The target is a CHC2 zinc finger domain-containing protein from Comamonadaceae.

Target sequence: MKHISRKPAASSRTPSGYTGFSKRPSAKSSWVEIDPSVVFEDLLPDLAHGNNGFAWACCVFHDDNNPSLCVNVESGWYKCMSSNCGATGSNIVGFVSRLLGYEYAETRDYLEQHYG

Starting nanobody, numbered sequentially along the chain: EVQLVESGGGLVQPGGSLRLSCAASGRTDSILTIGWFRQAPGKGRELVASIIVFIDRMYYPDSVEGRFTISRDNAKRMVYLQMNSLRAEDTAVYYCAARLFGDTSGSFPYWGQGTQVTVSS

Co-folded model of the target and the binder:
């Protein structure tokens, strides 16, 4: 596809465990588009594919033995259907950032390193 | 619950090397990600290496890429940070931190006490 450049919105622990820098990514300058399906397959073991790009897994955002996390492998959208969790987002960068605890800029760097 | 203890810090000359160790105990089978962070005086904590444990996948920011290497010894429940070609700007307290599967509490909830690394001629 067109890649013009390689590269365009409850129990916390102690405050000392919190990252000391918070840098919001401002623009997608050289972001390489990453296939969400490859990322979801790597990060969600036992992903069960359904129709229209939707798939299910046990949620990784809370302790859950039921396949309550729905993702779309084409768009990167995700939502946990458990009322006690409700984790949701519209893209793969946000999913990985929430899952791994990386800041947005580090998450994009991680994704480019491993999938770009 | 996980406990983390760092060791291996010290004084080293520019261009030198150190290997930091992080001993993990407690529910170590539940660890998703281990990261090494550093904090220089007057600055915030900065991620310098991490590993997603179950797929053995590493990340390094540009400032240390090629100089720092994270590794694990699963039998000993140890994580290491090999730091080569050290520079004065690498002077900081270095922390090992962990995030568990199912953790919803933010970035890294479990931290060691830190180990001082000083790079000075």
């Amino acid at each position: 596809m067109k890649h013009i450049s390689r590269k365009p919105a409850a129990s916390s622990r102690t405050p000392s465990g919190y990252t000391g820098f918070s840098k919001r990514p401002s623009a997608k300058s050289s972001w390489v588009e990453i296939d969400p399906s490859v990322v979801f397959e790597d990060l969600l073991p036992d992903l069960a594919h359904g129709n229209n790009g939707f798939a299910w897994a046990c949620c990784v955002f809370h302790d859950d033995n039921n396949p309550s996390l729905c993702v779309n492998v084409e768009s990167g959208w995700y939502k946990c259907m458990s009322s006690n969790c409700g984790a949701t987002g519209s893209n793969i960068v946000g999913f990985v950032s929430r899952l791994l605890g990386y800041e947005y800029a580090e998450t994009r760097d991680y994704l480019e390193q491993h999938y770009g | 619950e996980v406990q983390l203890v760092e060791s291996g810090g010290g004084l080293v000359q520019p261009g030198g090397s150190l290997r930091l160790s992080c001993a993990a105990s407690g529910r170590t089978d539940s660890i998703l990600t281990i990261g090494w962070f550093r904090q220089a005086p007057g600055k915030g904590r900065e991620l310098v290496a991490s590993i997603i444990v179950f797929i053995d996948r590493m990340y390094y920011p540009d400032s240390v890429e090629g100089r720092f290497t994270i590794s694990r010894d699963n039998a000993k429940r140890m994580v290491y940070l090999q730091m080569n070609s050290l520079r004065a700007e690498d002077t900081a307290v270095y922390y090992c931190a962990a995030r568990l599967f199912g953790d919803t509490s933010g970035s890294f909830p479990y931290w060691g006490q830190g180990t001082q690394v000083t790079v000075s001629s």

All structures and binding outcomes here are predicted; none has been measured.

## Variant 1: F108M

F108M, in the binder's CDR3, weakens predicted binding relative to the starting design, which remains the parent. F108 only grazes target L100 and G101, yet with methionine there the binder cannot be placed with confidence. Such light contacts do not explain the loss.

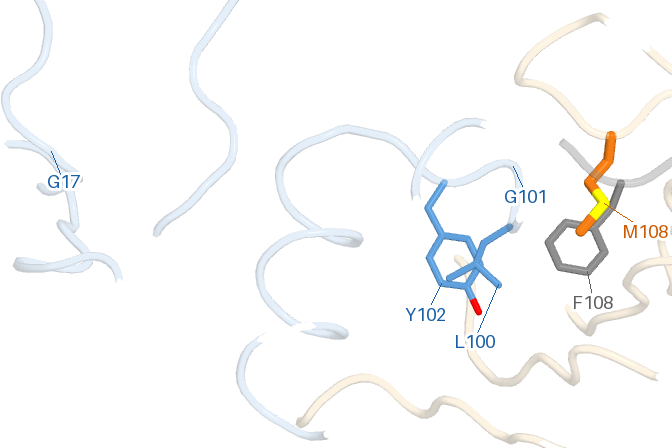
F108M, with the old side chain gray, the new one orange, and target residues including L100 and G101 blue. Only one of the repeated predictions is pictured each time, with dashes for its possible hydrogen bonds; the description keeps to bonds found in a majority of the models.

## Variant 2: Y59D+R99Y+D103N

With Y59D+R99Y+D103N, predicted binding is weaker. Binder Y59, in CDR2, lies against target helix residues E106, D109, Y110 and Q113 and hydrogen-bonds to D109. In CDR3, R99 hydrogen-bonds to the backbone of target R98 and L99, while D103 brushes target F61. No reliable pose emerges. An aspartate beside the acidic helix may be repelled, but the three effects cannot be separated.

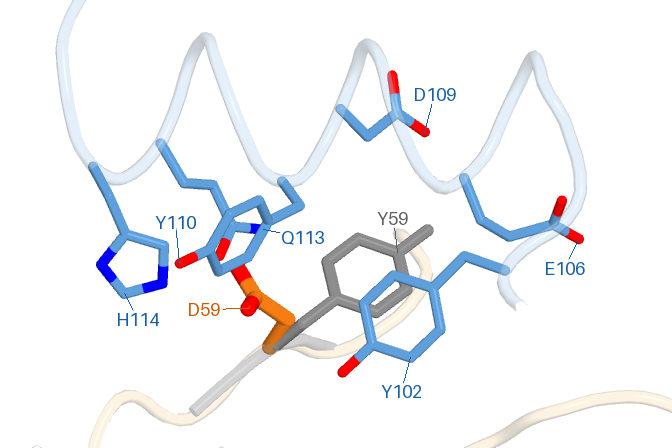
Y59D overlaid on the parent's pose, near target E106, D109, Y110 and Q113.

## Variant 3: L32K+R57A+F108Y

L32K+R57A+F108Y is predicted to bind more weakly than the parent. L32K puts a charge where CDR1 meets the nonpolar target residues L99 and L100. R57A removes a CDR2 side chain that forms a salt bridge with target D42 and hydrogen bonds with H114 and Y115. Either could matter, as could the hydroxyl added at binder position 108; the new complex is too uncertain to tell.

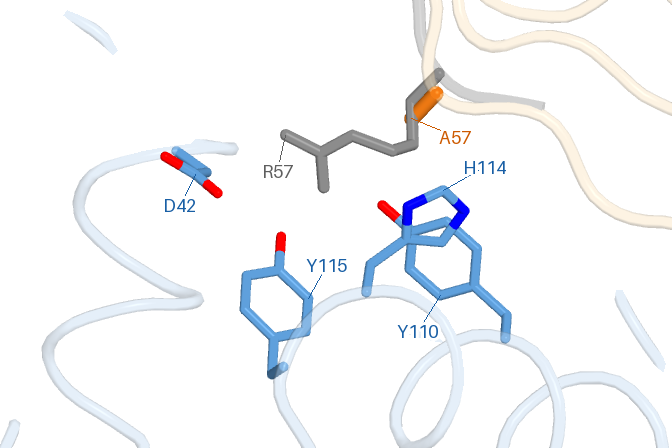
R57A overlaid on the parent's pose, near target D42, Y110, H114 and Y115.

## Variant 4: I51L+F108A

I51L+F108A gives weaker predicted binding. Binder I51, in CDR2, has no consistent target contact, and F108 has very little, yet the variant lacks a dependable pose. The mutations may disturb how the binder supports its own loops, which the interface contacts cannot reveal.

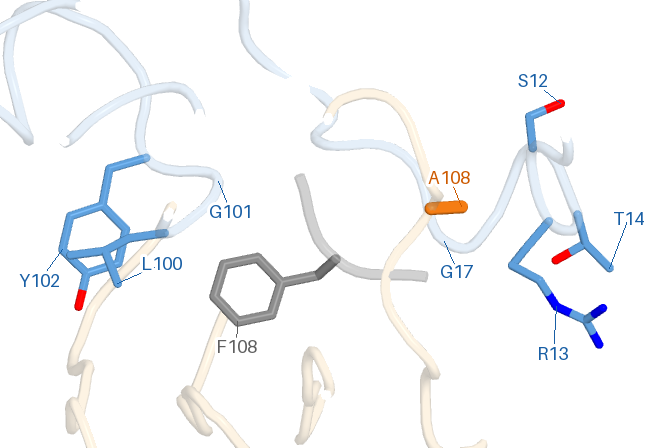
F108A overlaid on the parent's pose, with target residues including L100, G101 and Y102.

## Variant 5: F108H

F108H strengthens predicted binding, and this variant becomes the parent. Histidine touches target L100 and G101 as lightly as phenylalanine does, but the binder shifts on the target. Binder S107 gains a hydrogen bond to the backbone of target G101, while binder D62 comes near the like-charged target D109. The smaller, more polar ring may therefore help indirectly, through an arrangement that outweighs this possible repulsion.

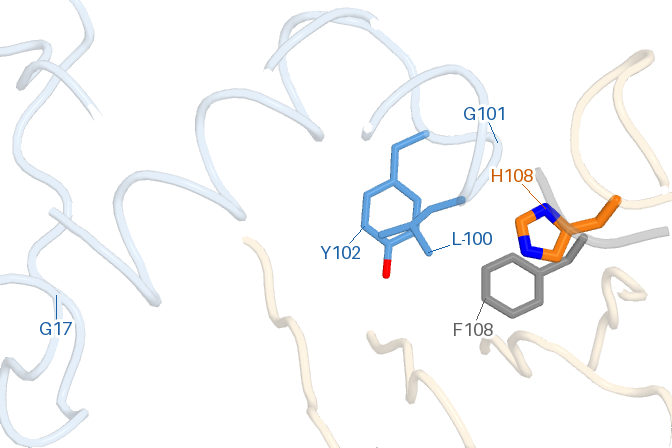
F108H beside target G17, L100, G101 and Y102.

## Variant 6: I52E+Y59L+R99E

Predicted binding is far weaker with I52E+Y59L+R99E. In the parent, I52 of CDR2 rests against target L100 and Y110, a nonpolar setting that should suit glutamate poorly. Y59L removes the hydroxyl available to target D109, and R99E replaces a hydrogen-bond donor facing the target backbone with an acceptor. No convincing pose remains, and any of the three could contribute.

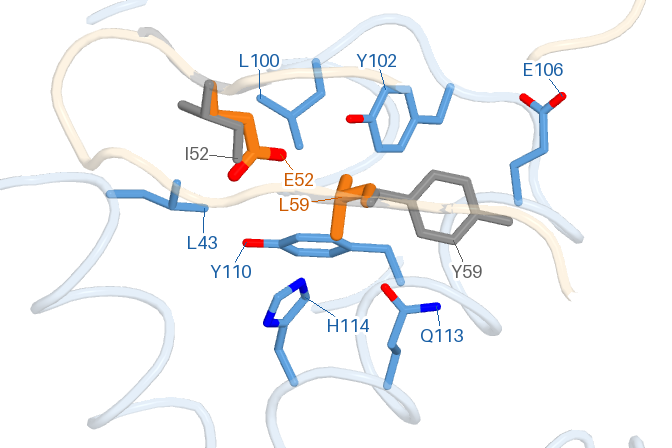
Y59L and I52E overlaid on the parent's pose, near target L100, Y102, Y110 and Q113.

## Variant 7: F54I

F54I makes predicted binding much weaker. Binder F54, in CDR2, leans on target L43, and the isoleucine variant has no well-defined placement. Both side chains are hydrophobic, so the inference is that this contact needs the reach or flat face of the ring, which a shorter, branched residue cannot supply.

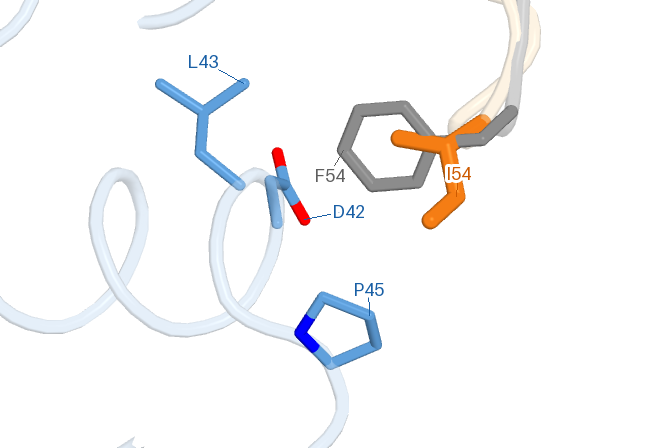
F54I overlaid on the parent's pose, near target D42, L43 and P45.

## Variant 8: R99P

With R99P, the binder is predicted to bind far more weakly. The parent's arginine hydrogen-bonds to the backbone of target R98 and L99 and lies along L100 and G101. Proline cannot donate those bonds and also constrains the CDR3 backbone. Either effect could explain why the pose becomes uncertain.

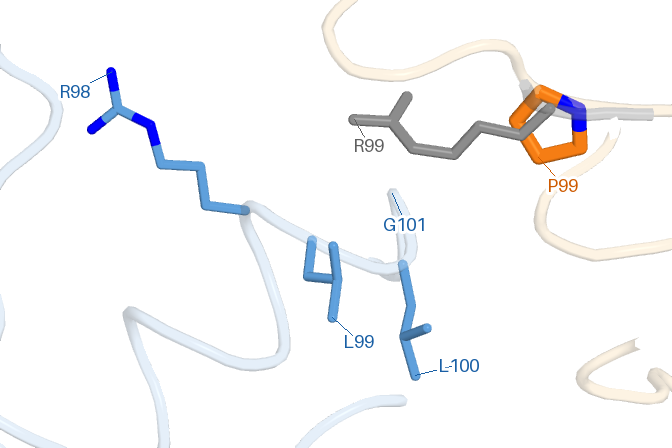
R99P overlaid on the parent's pose, near target R98, L99, L100 and G101.

## Variant 9: R99F

R99F leaves predicted binding far weaker than the parent's. Phenylalanine offers bulk without proline's backbone constraint, but still yields no trustworthy pose. Its ring cannot replace arginine's hydrogen bonds to the backbone of target R98 and L99, suggesting that this position needs a donor as well as size.

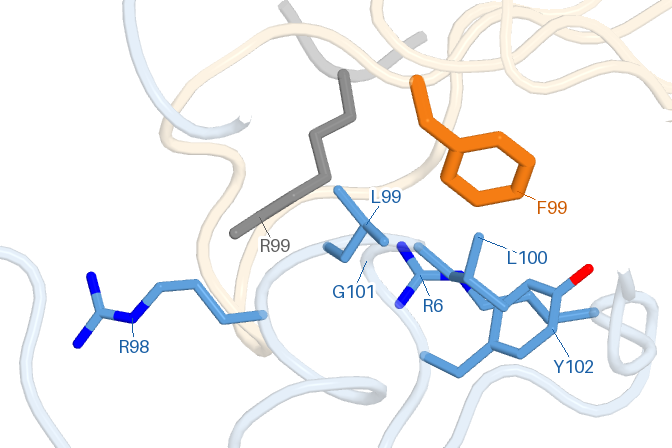
R99F among target residues including R98, L99, L100 and G101.

## Variant 10: L32M+I55Y

The pair L32M+I55Y greatly weakens predicted binding. In the parent, binder L32 sits against target L99, and I55 of CDR2 skims target D42 and L43. Tyrosine might crowd that edge, or flexible methionine might fit less snugly than leucine. Without a credible pose or either mutation alone, the cause stays open.

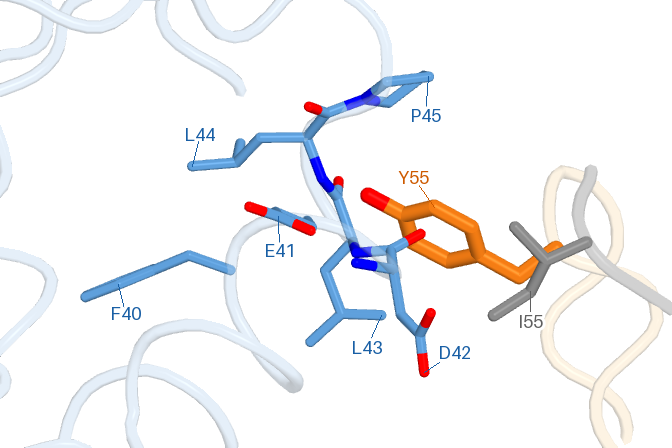
I55Y overlaid on the parent's pose, beside target F40 through P45.

## Variant 11: R99K+T104S+H108M

For R99K+T104S+H108M, all in CDR3, predicted binding is much weaker. Lysine keeps arginine's charge but has less reach toward the target backbone. Serine drops a methyl group from T104, which contacts target F61, and methionine replaces the ring near target L100 and G101. The variant cannot be positioned reliably, and the old contacts do not single out a cause.

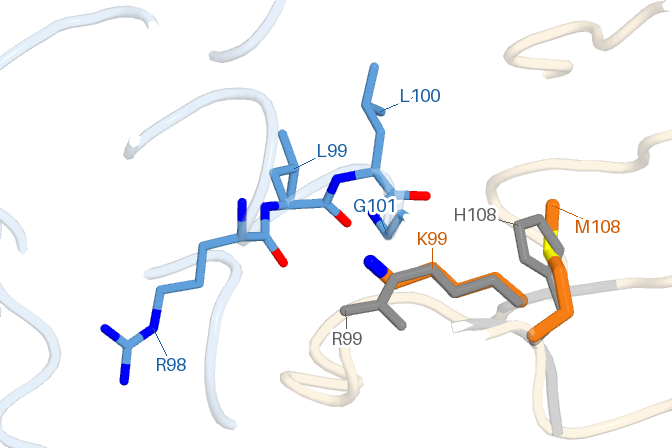
R99K and H108M overlaid on the parent's pose, near target R98 through G101.

## Variant 12: Y59D

On its own, Y59D makes predicted binding far weaker. In this parent, the tyrosine packs against target Y102, D109, Y110 and Q113 and hydrogen-bonds to D109. Aspartate gives up the broad ring and brings a negative charge toward that acidic residue, probably explaining the lack of a settled pose. This mutation is thus harmful even without its companions from variant 2.

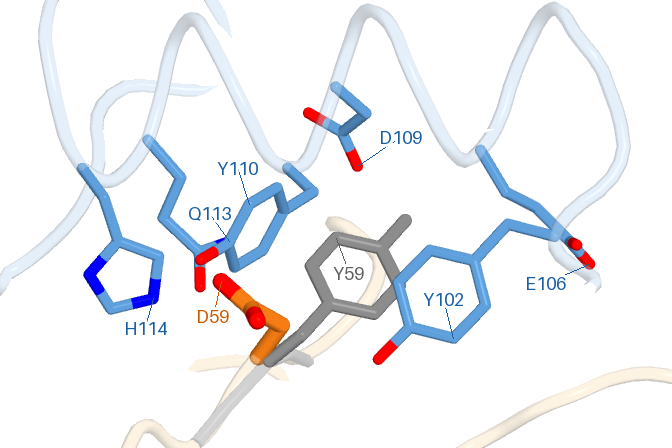
Y59D overlaid on the parent's pose, near target Y102, D109, Y110 and Q113.

## Variant 13: R99K+G102F+H108M

For R99K+G102F+H108M, predicted binding is stronger, and all three mutations pass into the new parent. Binder G102 only brushes the target's V60 to H62 loop. F102 packs against target V60, F61, H62 and D63, and its backbone hydrogen-bonds to that of V60.

Binder K99 keeps the bonds to the backbone of target R98 and L99 but loses arginine's packing, while M108 remains a light contact. Binder T33 gains a hydrogen bond to the backbone of target L100, and the backbone of binder T104 gains one to target R98. Binder S107 loses its bond to target G101.

Variant 11 shares R99K+H108M, so the contrast points to adding F102, keeping T104, or both. A ring that covers more of the target loop is a plausible explanation, but G102F is not isolated.

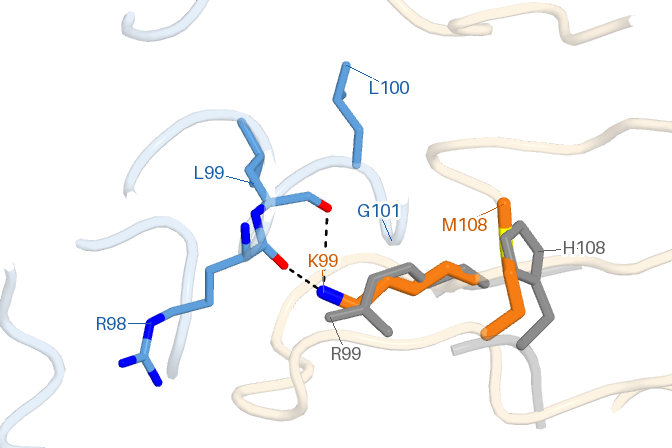
R99K and H108M beside target R98, L99, L100 and G101.

## Variant 14: F54I+K99R+G106D

F54I+K99R+G106D sharply weakens predicted binding. The ring against target L43 is lost again, a change already damaging in variant 7. K99R restores a residue that bonds to the target backbone in earlier parents. G106D adds bulk and charge where CDR3 passes close to target S97, R98, G101 and Y102. F54I is a reasonable suspect, but with no secure pose the others cannot be excluded.

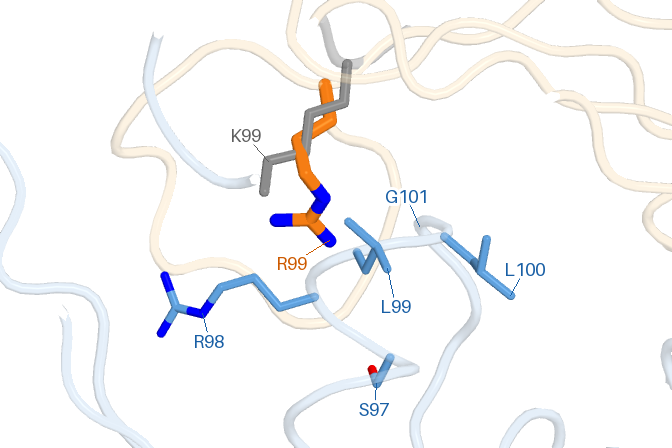
K99R beside target S97 through G101.

## Variant 15: I52R+F54R

Binding is predicted to be far weaker with I52R+F54R. Binder I52 and F54 cover a hydrophobic patch made of target L43, L100 and Y110. Burying two positive charges there would probably be costly, even with target D42 nearby, and no clear binding arrangement emerges.

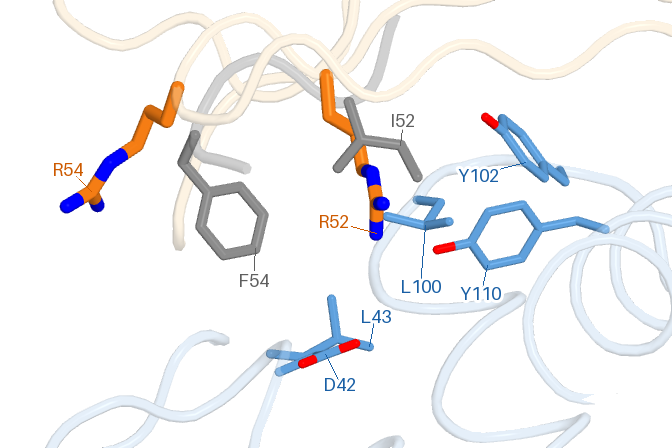
I52R and F54R overlaid on the parent's pose, near target D42, L43, L100 and Y110.

## Variant 16: I52V+S107G

I52V+S107G gives stronger predicted binding, and both mutations carry forward. Valine, one carbon smaller, keeps the contact with target L100 but loses Y110. Binder G107, like the serine before it, just reaches target G101. Binder T33 now packs against target L100, while K99 trades its hydrogen bond to target L99 for packing on it. Smaller side chains may let their neighbours settle more closely, though neither mutation can be credited alone.

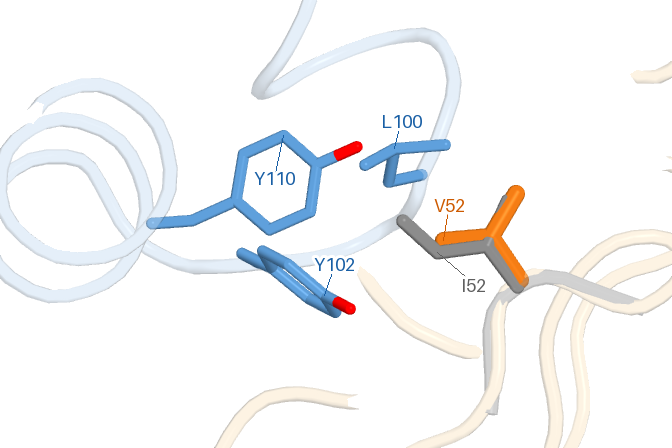
I52V, with the earlier binder overlaid on the new pose, near target L100, Y102 and Y110.

## Variant 17: R27L

R27L leaves predicted binding essentially unchanged, and the parent is kept. Neither arginine nor leucine at this CDR1 position makes a persistent target contact, which probably explains why so different a side chain has so little effect.

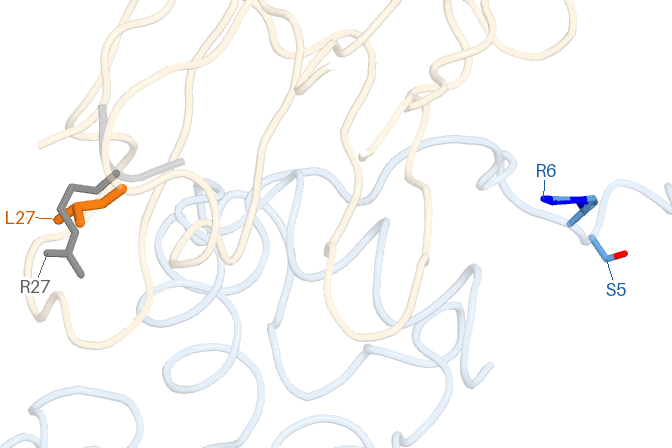
R27L with target S5 and R6.

## The final design and what the target favors

The best design is variant 16, which carries I52V+R99K+G102F+S107G+F108M relative to the start. Its predicted binding is far stronger than the starting design's, and its interface is modelled with confidence.

Final sequence: EVQLVESGGGLVQPGGSLRLSCAASGRTDSILTIGWFRQAPGKGRELVASIVVFIDRMYYPDSVEGRFTISRDNAKRMVYLQMNSLRAEDTAVYYCAAKLFFDTSGGMPYWGQGTQVTVSS

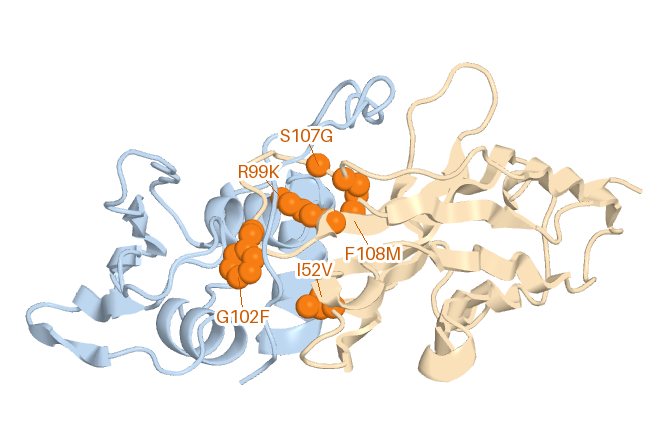
The final complex, with the target pale blue, the binder pale orange, and side chains that differ from the start as orange spheres.

The predictions favor nonpolar cover for the target's leucines: binder L32 against L99 and L100, a compact V52 against L100, and aromatic F54 against L43. Binder T33, L47 and S50 gather around target Y102. Beside them, binder R57 supplies a positive charge for target D42, and Y59 offers a ring and hydroxyl to the target helix around D109.

In CDR3, the favored designs have lysine or arginine at 99 to donate hydrogen bonds to the target backbone. The best combines F102 and T104 against the target's V60 to D63 loop with glycine at binder position 107. Position 108 depends on context: methionine weakens predicted binding in the starting design yet is present in the best one.

The predictions argue against isoleucine at binder position 54, aspartate at 59, and side chains unable to donate a hydrogen bond at 99. Charges at the nonpolar positions 32, 52 and 54 also look unfavorable, although that evidence comes only from combined mutations.